# Mutations in a nanobody against a bacterial DUF4258 domain-containing protein

Target, a bacterial DUF4258 domain-containing protein (possibly one domain of it): MQNRHNNLPIMFSSHAKDSMRKRGADEGDIIKTIQQSQWQEAKEGRFEAKLDFPYNKDWNKKHYSTKQVNPVFVIEQGRVVVITVYVFYFN

Starting nanobody (VHH), numbered sequentially along the chain: QVQLVESGGGLAKPGGSLRLSCVATGTGGIILTKGWYRQAPGKDRELVAEIHIFGYRKYADSVKGRFTISRDDAKNAVYLQMSDLKSEDTAVYYCNIKELRRGGPRYRKAQYWGQGTRVTVSS

Folding the sequences together gives this model.
Amino acid sequence: MQNRHNNLPIMFSSHAKDSMRKRGADEGDIIKTIQQSQWQEAKEGRFEAKLDFPYNKDWNKKHYSTKQVNPVFVIEQGRVVVITVYVFYFN
Amino acid sequence: QVQLVESGGGLAKPGGSLRLSCVATGTGGIILTKGWYRQAPGKDRELVAEIHIFGYRKYADSVKGRFTISRDDAKNAVYLQMSDLKSEDTAVYYCNIKELRRGGPRYRKAQYWGQGTRVTVSS
């Protein structure tokens, strides 16, 4: 039995997992973004959220100070289902 | 029908404390945030504090360290403990709740406001 008043599990589709690998976001990044950012309405009954993370590392042989993680998700049967994730690197 | 009823406003001296309460009825969806906004005369309404679905708390820079937001899920309530009050805190304070409602096959974001409770901080 869940003991949290906000019992809304976060699940990842296979497409989201592919996008995570390709774009450099892990589950922790996405969970934190969903939990700590305002949810904005997107197309087709989807939602999105964004969070900037300090990065200060190389991505594809270039240095970036910041990584923004932008999951797109839906709510199904009392759970958050992440459909995809966009990731932006910048200084 | 969703109704948000604020209480706890009033007069305070600088350095004083007040506790705002907001009790909601009629919500039935997934609560995303509960929070407090304020509006001083001649200014836009601004976020003061909010508590997110998973417990994350966000505060305006001007109130960090002085105000604390909390909630009571059993009472469907949200509270703002205001300490070390300053004249700049004078405003009408509004309770705000955002939820996801199911109106057919999709969830939709809905937002609700209370009537406001006046806080005046003056010598």

All structures and outcomes described here were computed, and none was measured in the laboratory.

## L100I

Mutation L100I was classified as affinity-neutral in the prediction. Both leucine and isoleucine at this CDR3 position lay against target W39, F47 and I75, a hydrophobic patch that apparently accepted either shape. The starting sequence remained the working design.

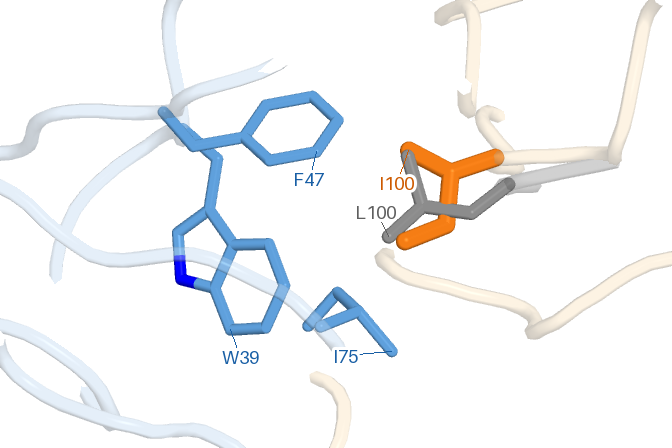
L100I beside target W39, F47 and I75, with the old side chain in gray, the new one in orange and target residues in blue. The close-ups each come from a single predicted structure, whose polar contacts are dashed; some don't hold up in repeat predictions, and the text doesn't count them.

## Y107R

Predicted affinity following Y107R increased relative to the working design, and the mutation was kept. The CDR3 tyrosine had rested on target F47 and I75, whereas arginine only grazed I75, Q77 and G78. The nanobody repositioned: its L32 moved from target W39 to F47, and its H52 gained contact with target Q35 and a hydrogen bond to the S37 backbone. Binder L100 left target W39, and binder R106 lost its packing on E44. The benefit may have come from the new pose, since the arginine's own contacts did not explain it.

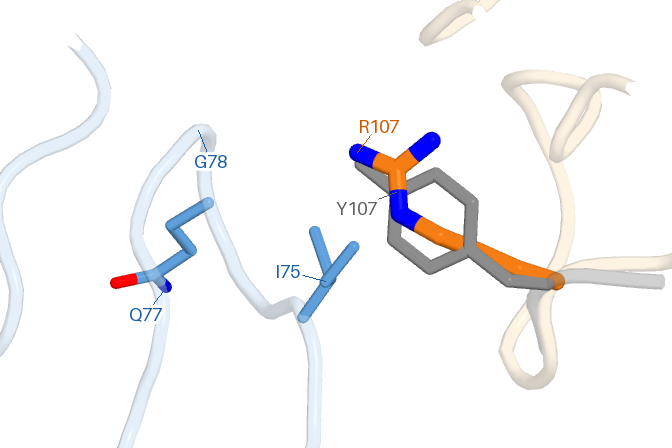
Y107R near target I75, Q77 and G78, with the old binder overlaid on the new pose.

## H52N

With H52N, modelled target binding was preserved. The CDR2 histidine had contacted target Q35 and W39 and hydrogen-bonded to the S37 backbone; asparagine bonded to the Q35 backbone instead. In the altered pose, binder L32 returned from target F47 to W39 and binder K109 formed hydrogen bonds with W39 and E41, while binder I53 and F54 lost target W39 and I10, respectively. These changes seemed to cancel, and the mutation was not retained.

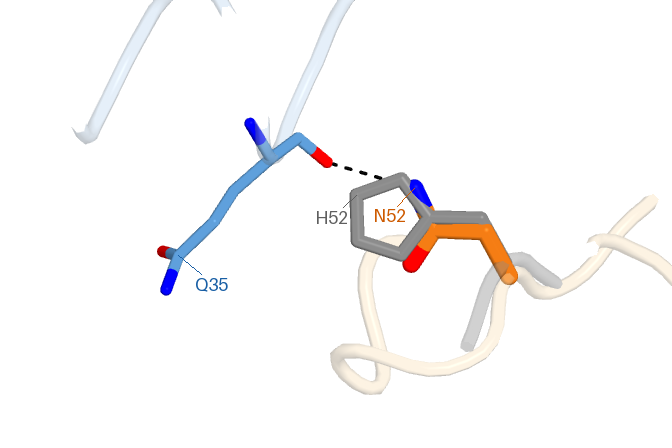
H52N beside target Q35, with the old binder overlaid on the new pose.

## Y56T

Y56T was predicted to be strongly affinity-reducing and was discarded. The CDR2 tyrosine had spanned target Q36, S37 and Q38, at the end of a helix and just beyond it. With threonine, the nanobody could not be placed reliably, suggesting that this version of the interface relied on the ring's broad surface.

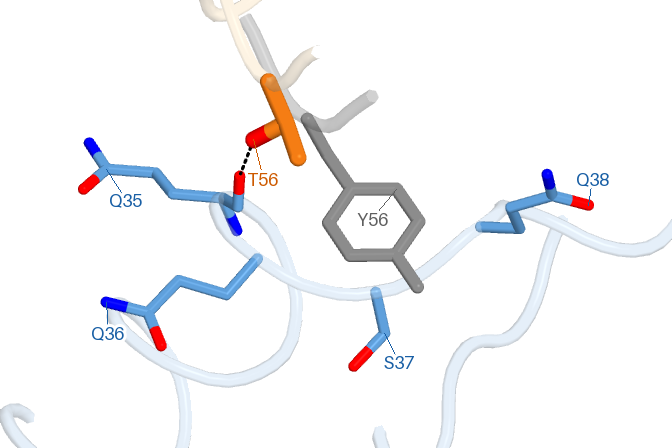
Y56T with target Q35, Q36, S37 and Q38.

## Y56R

Computed affinity following Y56R fell sharply, so the working design kept its tyrosine. Again, no dependable binding arrangement emerged. Arginine is long but flexible and charged, and it was probably a poor substitute for a flat ring along the uncharged Q36–Q38 stretch of the target.

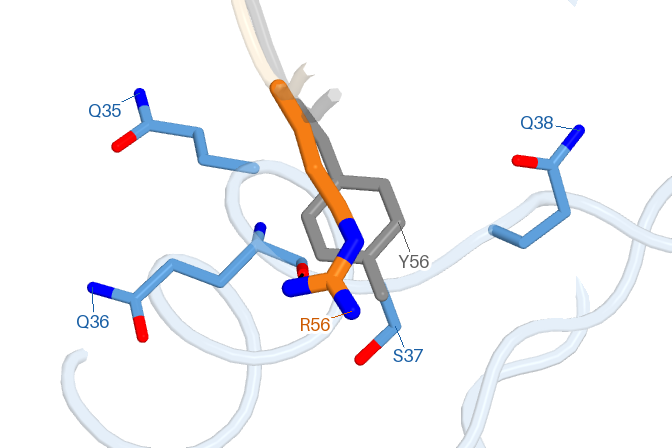
Y56R with target Q35, Q36, S37 and Q38.

## K109I

K109I enhanced predicted binding and entered the working design. The CDR3 lysine had packed against target E41 and formed a salt bridge with it. Isoleucine gave up the charge pair but kept the packing and added target F47. Surface salt bridges often contribute little because water competes for both charges, so covering an aromatic ring was plausibly the better use of this position.

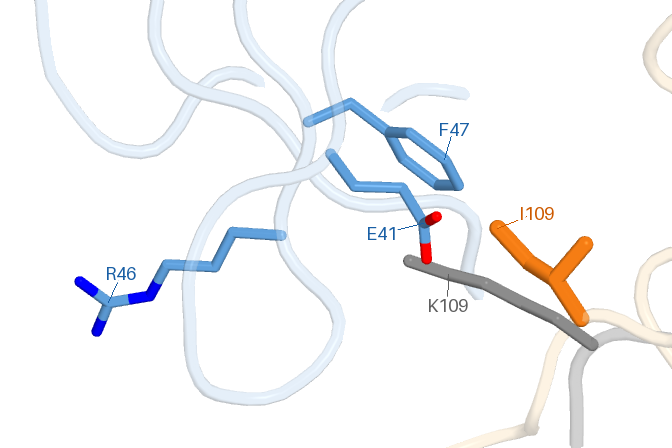
K109I with target E41, R46 and F47.

## H52N/L100I/R106L

The triple mutation H52N/L100I/R106L was classified as affinity-enhancing in the prediction and was carried forward. N52 replaced the histidine's contacts with target Q35, S37 and W39 by a hydrogen bond to the Q35 backbone. I100 lay on target W39 and F47, where leucine had reached only I75. In CDR3, L106 settled against the target loop at E44 and G45, whereas arginine had merely brushed E44.

The pose also moved. Binder L32 switched from target F47 to W39, binder I53 switched from W39 to N6, binder R107 gained F47, and binder F54 lost V80. H52N and L100I had each been neutral in earlier backgrounds, but R106L was never tested alone, so the gain could not be assigned to one mutation.

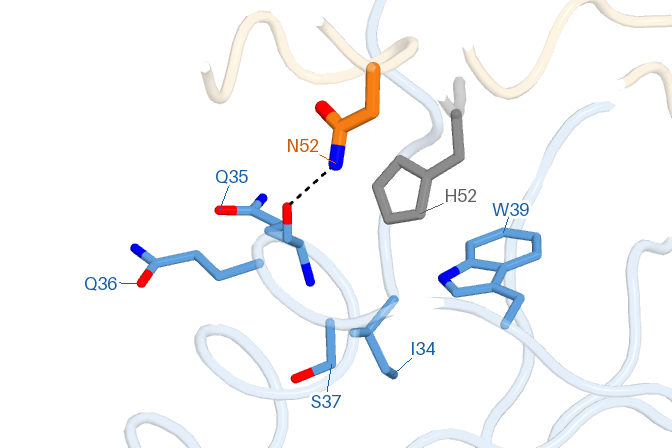
H52N in the triple variant, with target I34, Q35, Q36, S37 and W39.

## Y56T in the updated working design

Predicted affinity following Y56T was maintained this time. Tyrosine now contacted only target Q36; threonine kept that contact and hydrogen-bonded to the Q35 backbone, while binder K58 gained a bond to the Q36 backbone. The contrast with the earlier Y56T variant suggested that the intervening mutations had reduced dependence on the ring. The working design was unchanged.

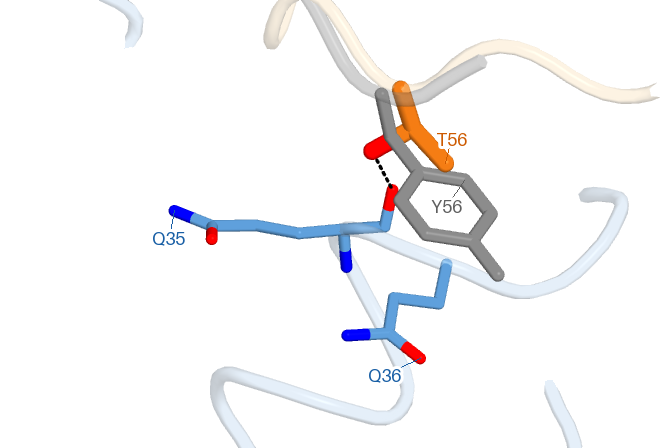
Y56T with target Q35 and Q36.

## I53N

With I53N, modelled binding was greatly diminished, and the mutation was dropped. The CDR2 isoleucine had sat against N6 and L8 in the target's N-terminal loop. Asparagine made only glancing contact with target H5 through L8, and binder R108 lost its packing on target E41. A polar amide was probably ill suited to covering the target's leucine.

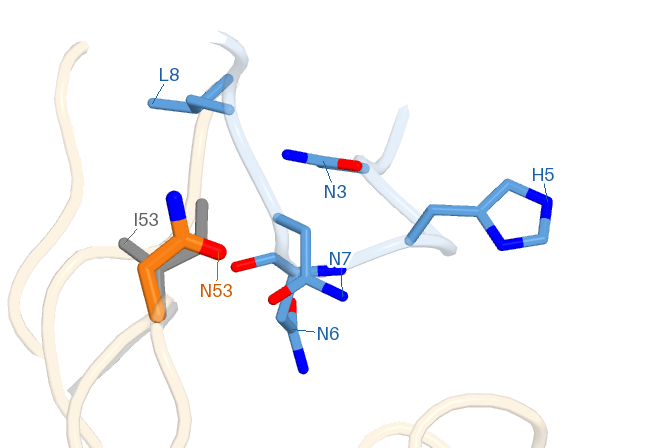
I53N with target N3, H5, N6, N7 and L8.

## R108G

R108G was predicted to be affinity-reducing and was not kept. The CDR3 arginine had lain along target E41 and formed a salt bridge with it, whereas glycine scarcely reached E41 or F47. As the pose shifted, binder L106 lost target E44 and binder R107 lost F47 and I75. The arginine may therefore have helped hold this part of CDR3 in place.

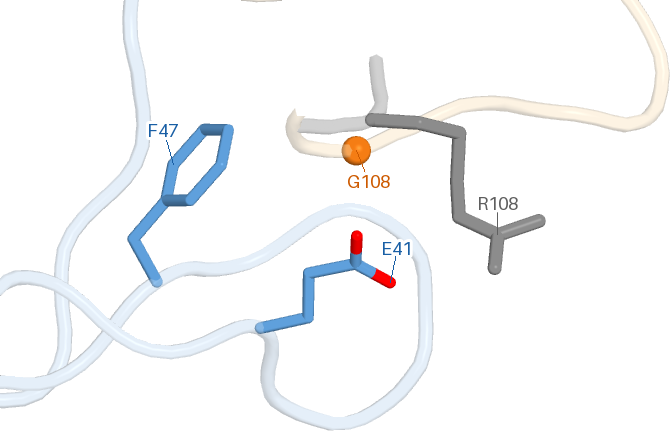
R108G with target E41 and F47.

## R108N

Computed affinity following R108N also decreased, leaving arginine in the working design. The shorter, neutral asparagine hardly contacted target E41 and could not form the salt bridge. Since both replacements fared worse, the loss likely reflected arginine's reach, its charge or both, and not simply the flexibility of glycine.

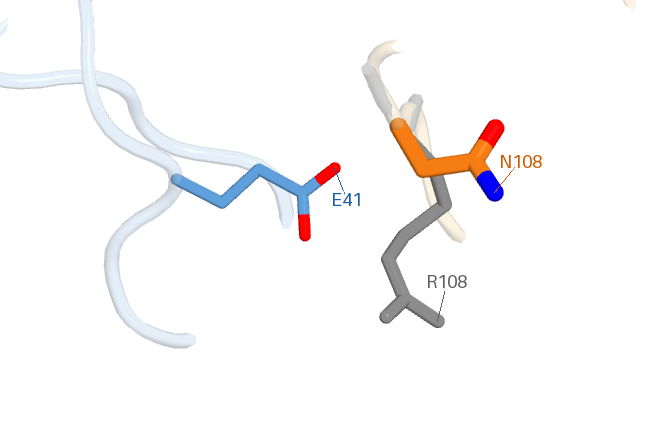
R108N with target E41.

## I53S

I53S diminished predicted binding and was discarded. Serine only skimmed target H5 and N6, abandoning the isoleucine's packing on N6 and L8. Together with the more damaging I53N, this pointed to a need for nonpolar bulk against the target loop.

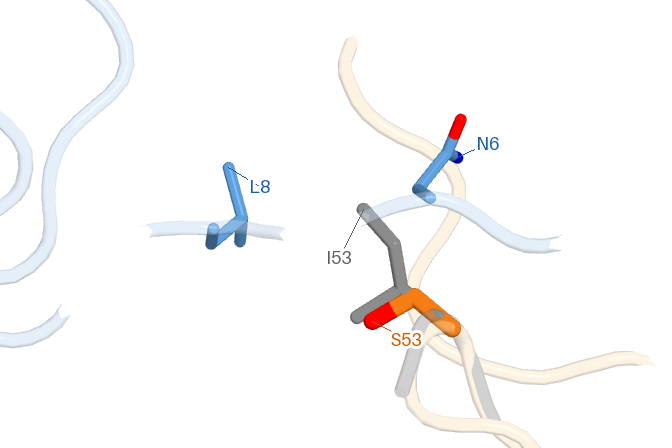
I53S with target N6 and L8.

## F54Q

F54Q was classified as strongly affinity-reducing in the prediction and was not retained. The CDR2 phenylalanine had nestled among target L8, I34, Q35 and W39, linking the N-terminal loop with the helix. No reliable complex was obtained with glutamine, consistent with a largely hydrophobic site that favored an aromatic ring over a flexible amide.

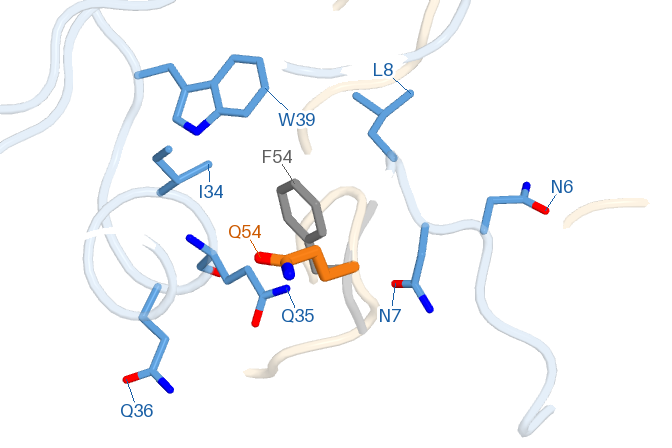
F54Q overlaid on the earlier design's pose, with target residues including L8, I34, Q35 and W39.

## I53L/Y56T/R107Y

Predicted affinity following I53L/Y56T/R107Y decreased, and none of the three was kept. L53 retained target L8 but lost N6, T56 again contacted Q36 and bonded to the Q35 backbone, and Y107 covered F47 and I75 as arginine had. Binder R108 lost its packing on target E41. Y56T alone had been neutral in this background, which cast suspicion on the other mutations or on the combination, without identifying the cause.

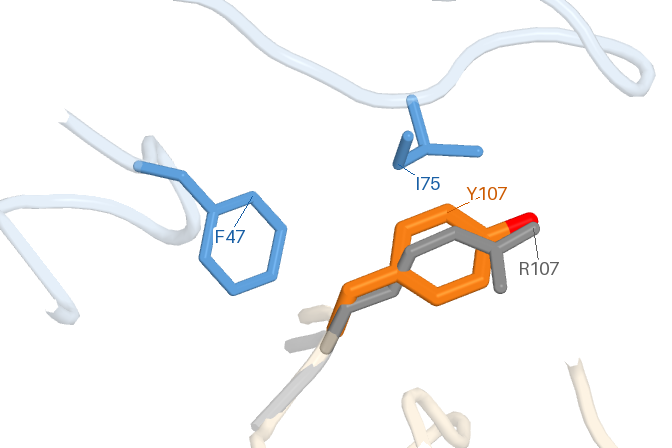
R107Y in the triple variant, with target F47 and I75.

## P105G

With P105G, modelled binding was enhanced, and the variant became the working design. Neither residue at this CDR3 position made lasting contact with the target, so contacts did not account for the result. Replacing rigid proline with glycine may have let the neighboring binder residues 106–109 settle more easily.

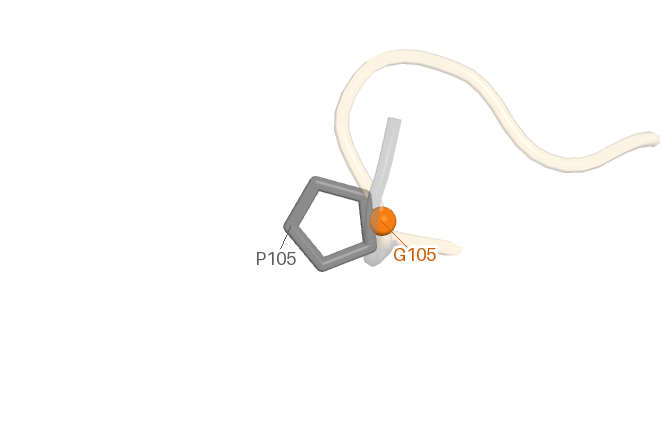
P105G, with no target residue close enough to be drawn.

## R57I

R57I was predicted to be affinity-neutral and was not adopted. Neither arginine nor isoleucine at this CDR2 position consistently engaged the target. A hydrogen bond between binder framework residue D73 and target N6 disappeared without evident cost.

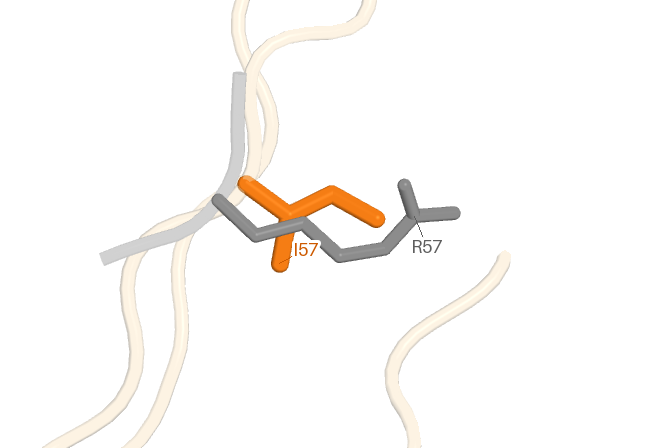
R57I, with no target residue close enough to be drawn.

## A110I

Computed affinity following A110I was maintained, and the working design kept its alanine. The larger CDR3 side chain, like the original, found no stable partner on the target. Binder D73 again lost its bond to target N6, and binder I109 lost contact with Q40, both with little apparent effect.

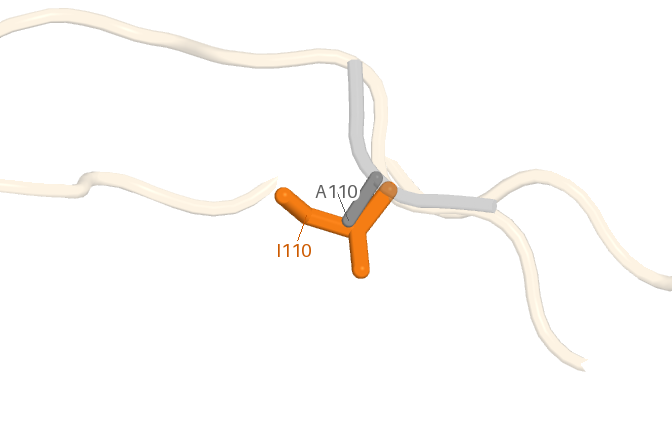
A110I, with no target residue close enough to be drawn.

## T27H/I53M/F54M

T27H/I53M/F54M greatly diminished predicted binding, gave no trustworthy pose and was discarded. T27 in CDR1 had made no persistent target contact, whereas binder I53 had covered target H5, N6 and L8, and binder F54 had contacted L8, I34, Q35 and W39. Flexible methionines may have failed to reproduce the branched and aromatic shapes, although the three mutations were not tested separately.

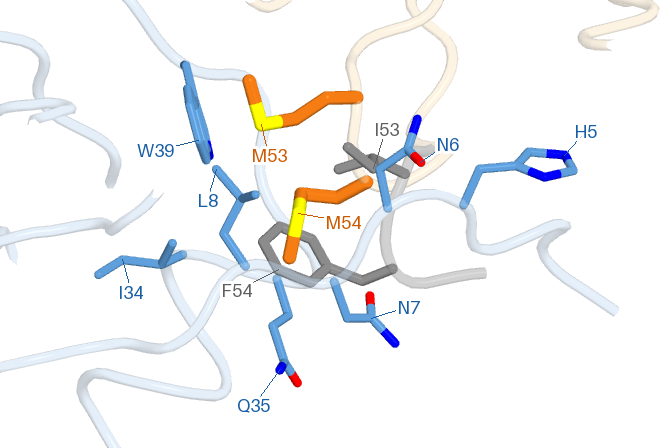
I53M and F54M with target H5, N6, N7, L8, I34, Q35 and W39.

## Final design

The best design overall carried H52N/L100I/P105G/R106L/Y107R/K109I. Its interface was modelled with confidence, and its predicted binding was far better than that of the starting nanobody.

Final sequence: QVQLVESGGGLAKPGGSLRLSCVATGTGGIILTKGWYRQAPGKDRELVAEINIFGYRKYADSVKGRFTISRDDAKNAVYLQMSDLKSEDTAVYYCNIKEIRRGGGLRRIAQYWGQGTRVTVSS

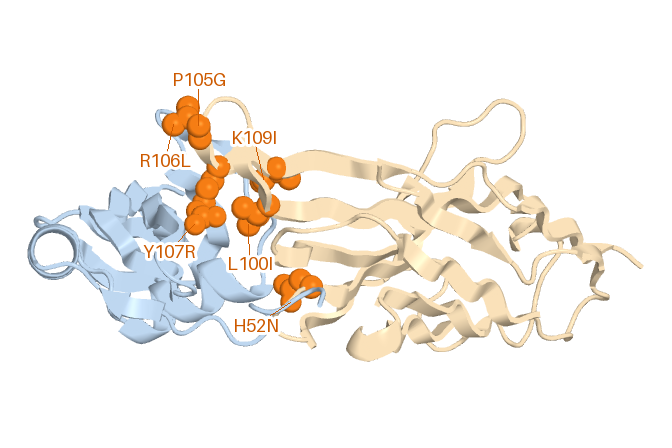
The final complex, with the target in pale blue, the binder in pale orange and side chains that differ from the start as orange spheres.

## What the predictions favored

The predictions favored nonpolar coverage of two target regions that met at W39. In CDR2, aromatic F54 occupied the site formed by target L8, I34, Q35 and W39, and branched I53 rested on the N-terminal loop. Nearby, binder N52 hydrogen-bonded to the target Q35 backbone. In CDR3, aliphatic I100 covered target W39, F47 and I75, and I109 contacted the stretch from W39 to E41 as well as F47. CDR1 residues I30 and L32 added contacts with target I75 and W39, respectively, though neither was varied.

Around this core, the predictions preferred arginine at binder position 108 beside target E41, arginine at 107, which finally lay on F47 and hydrogen-bonded to the I75 backbone, and glycine at 105. Leucine at 106, against target E44 and G45, was supported only as part of a combination.

They disfavored polar replacements at binder positions 53 and 54 and short, neutral residues at 108, while added hydrophobicity at the noncontacting positions 57 and 110 brought no benefit. Tyrosine was the safer choice at 56, where threonine was tolerated only after the surrounding interface had changed.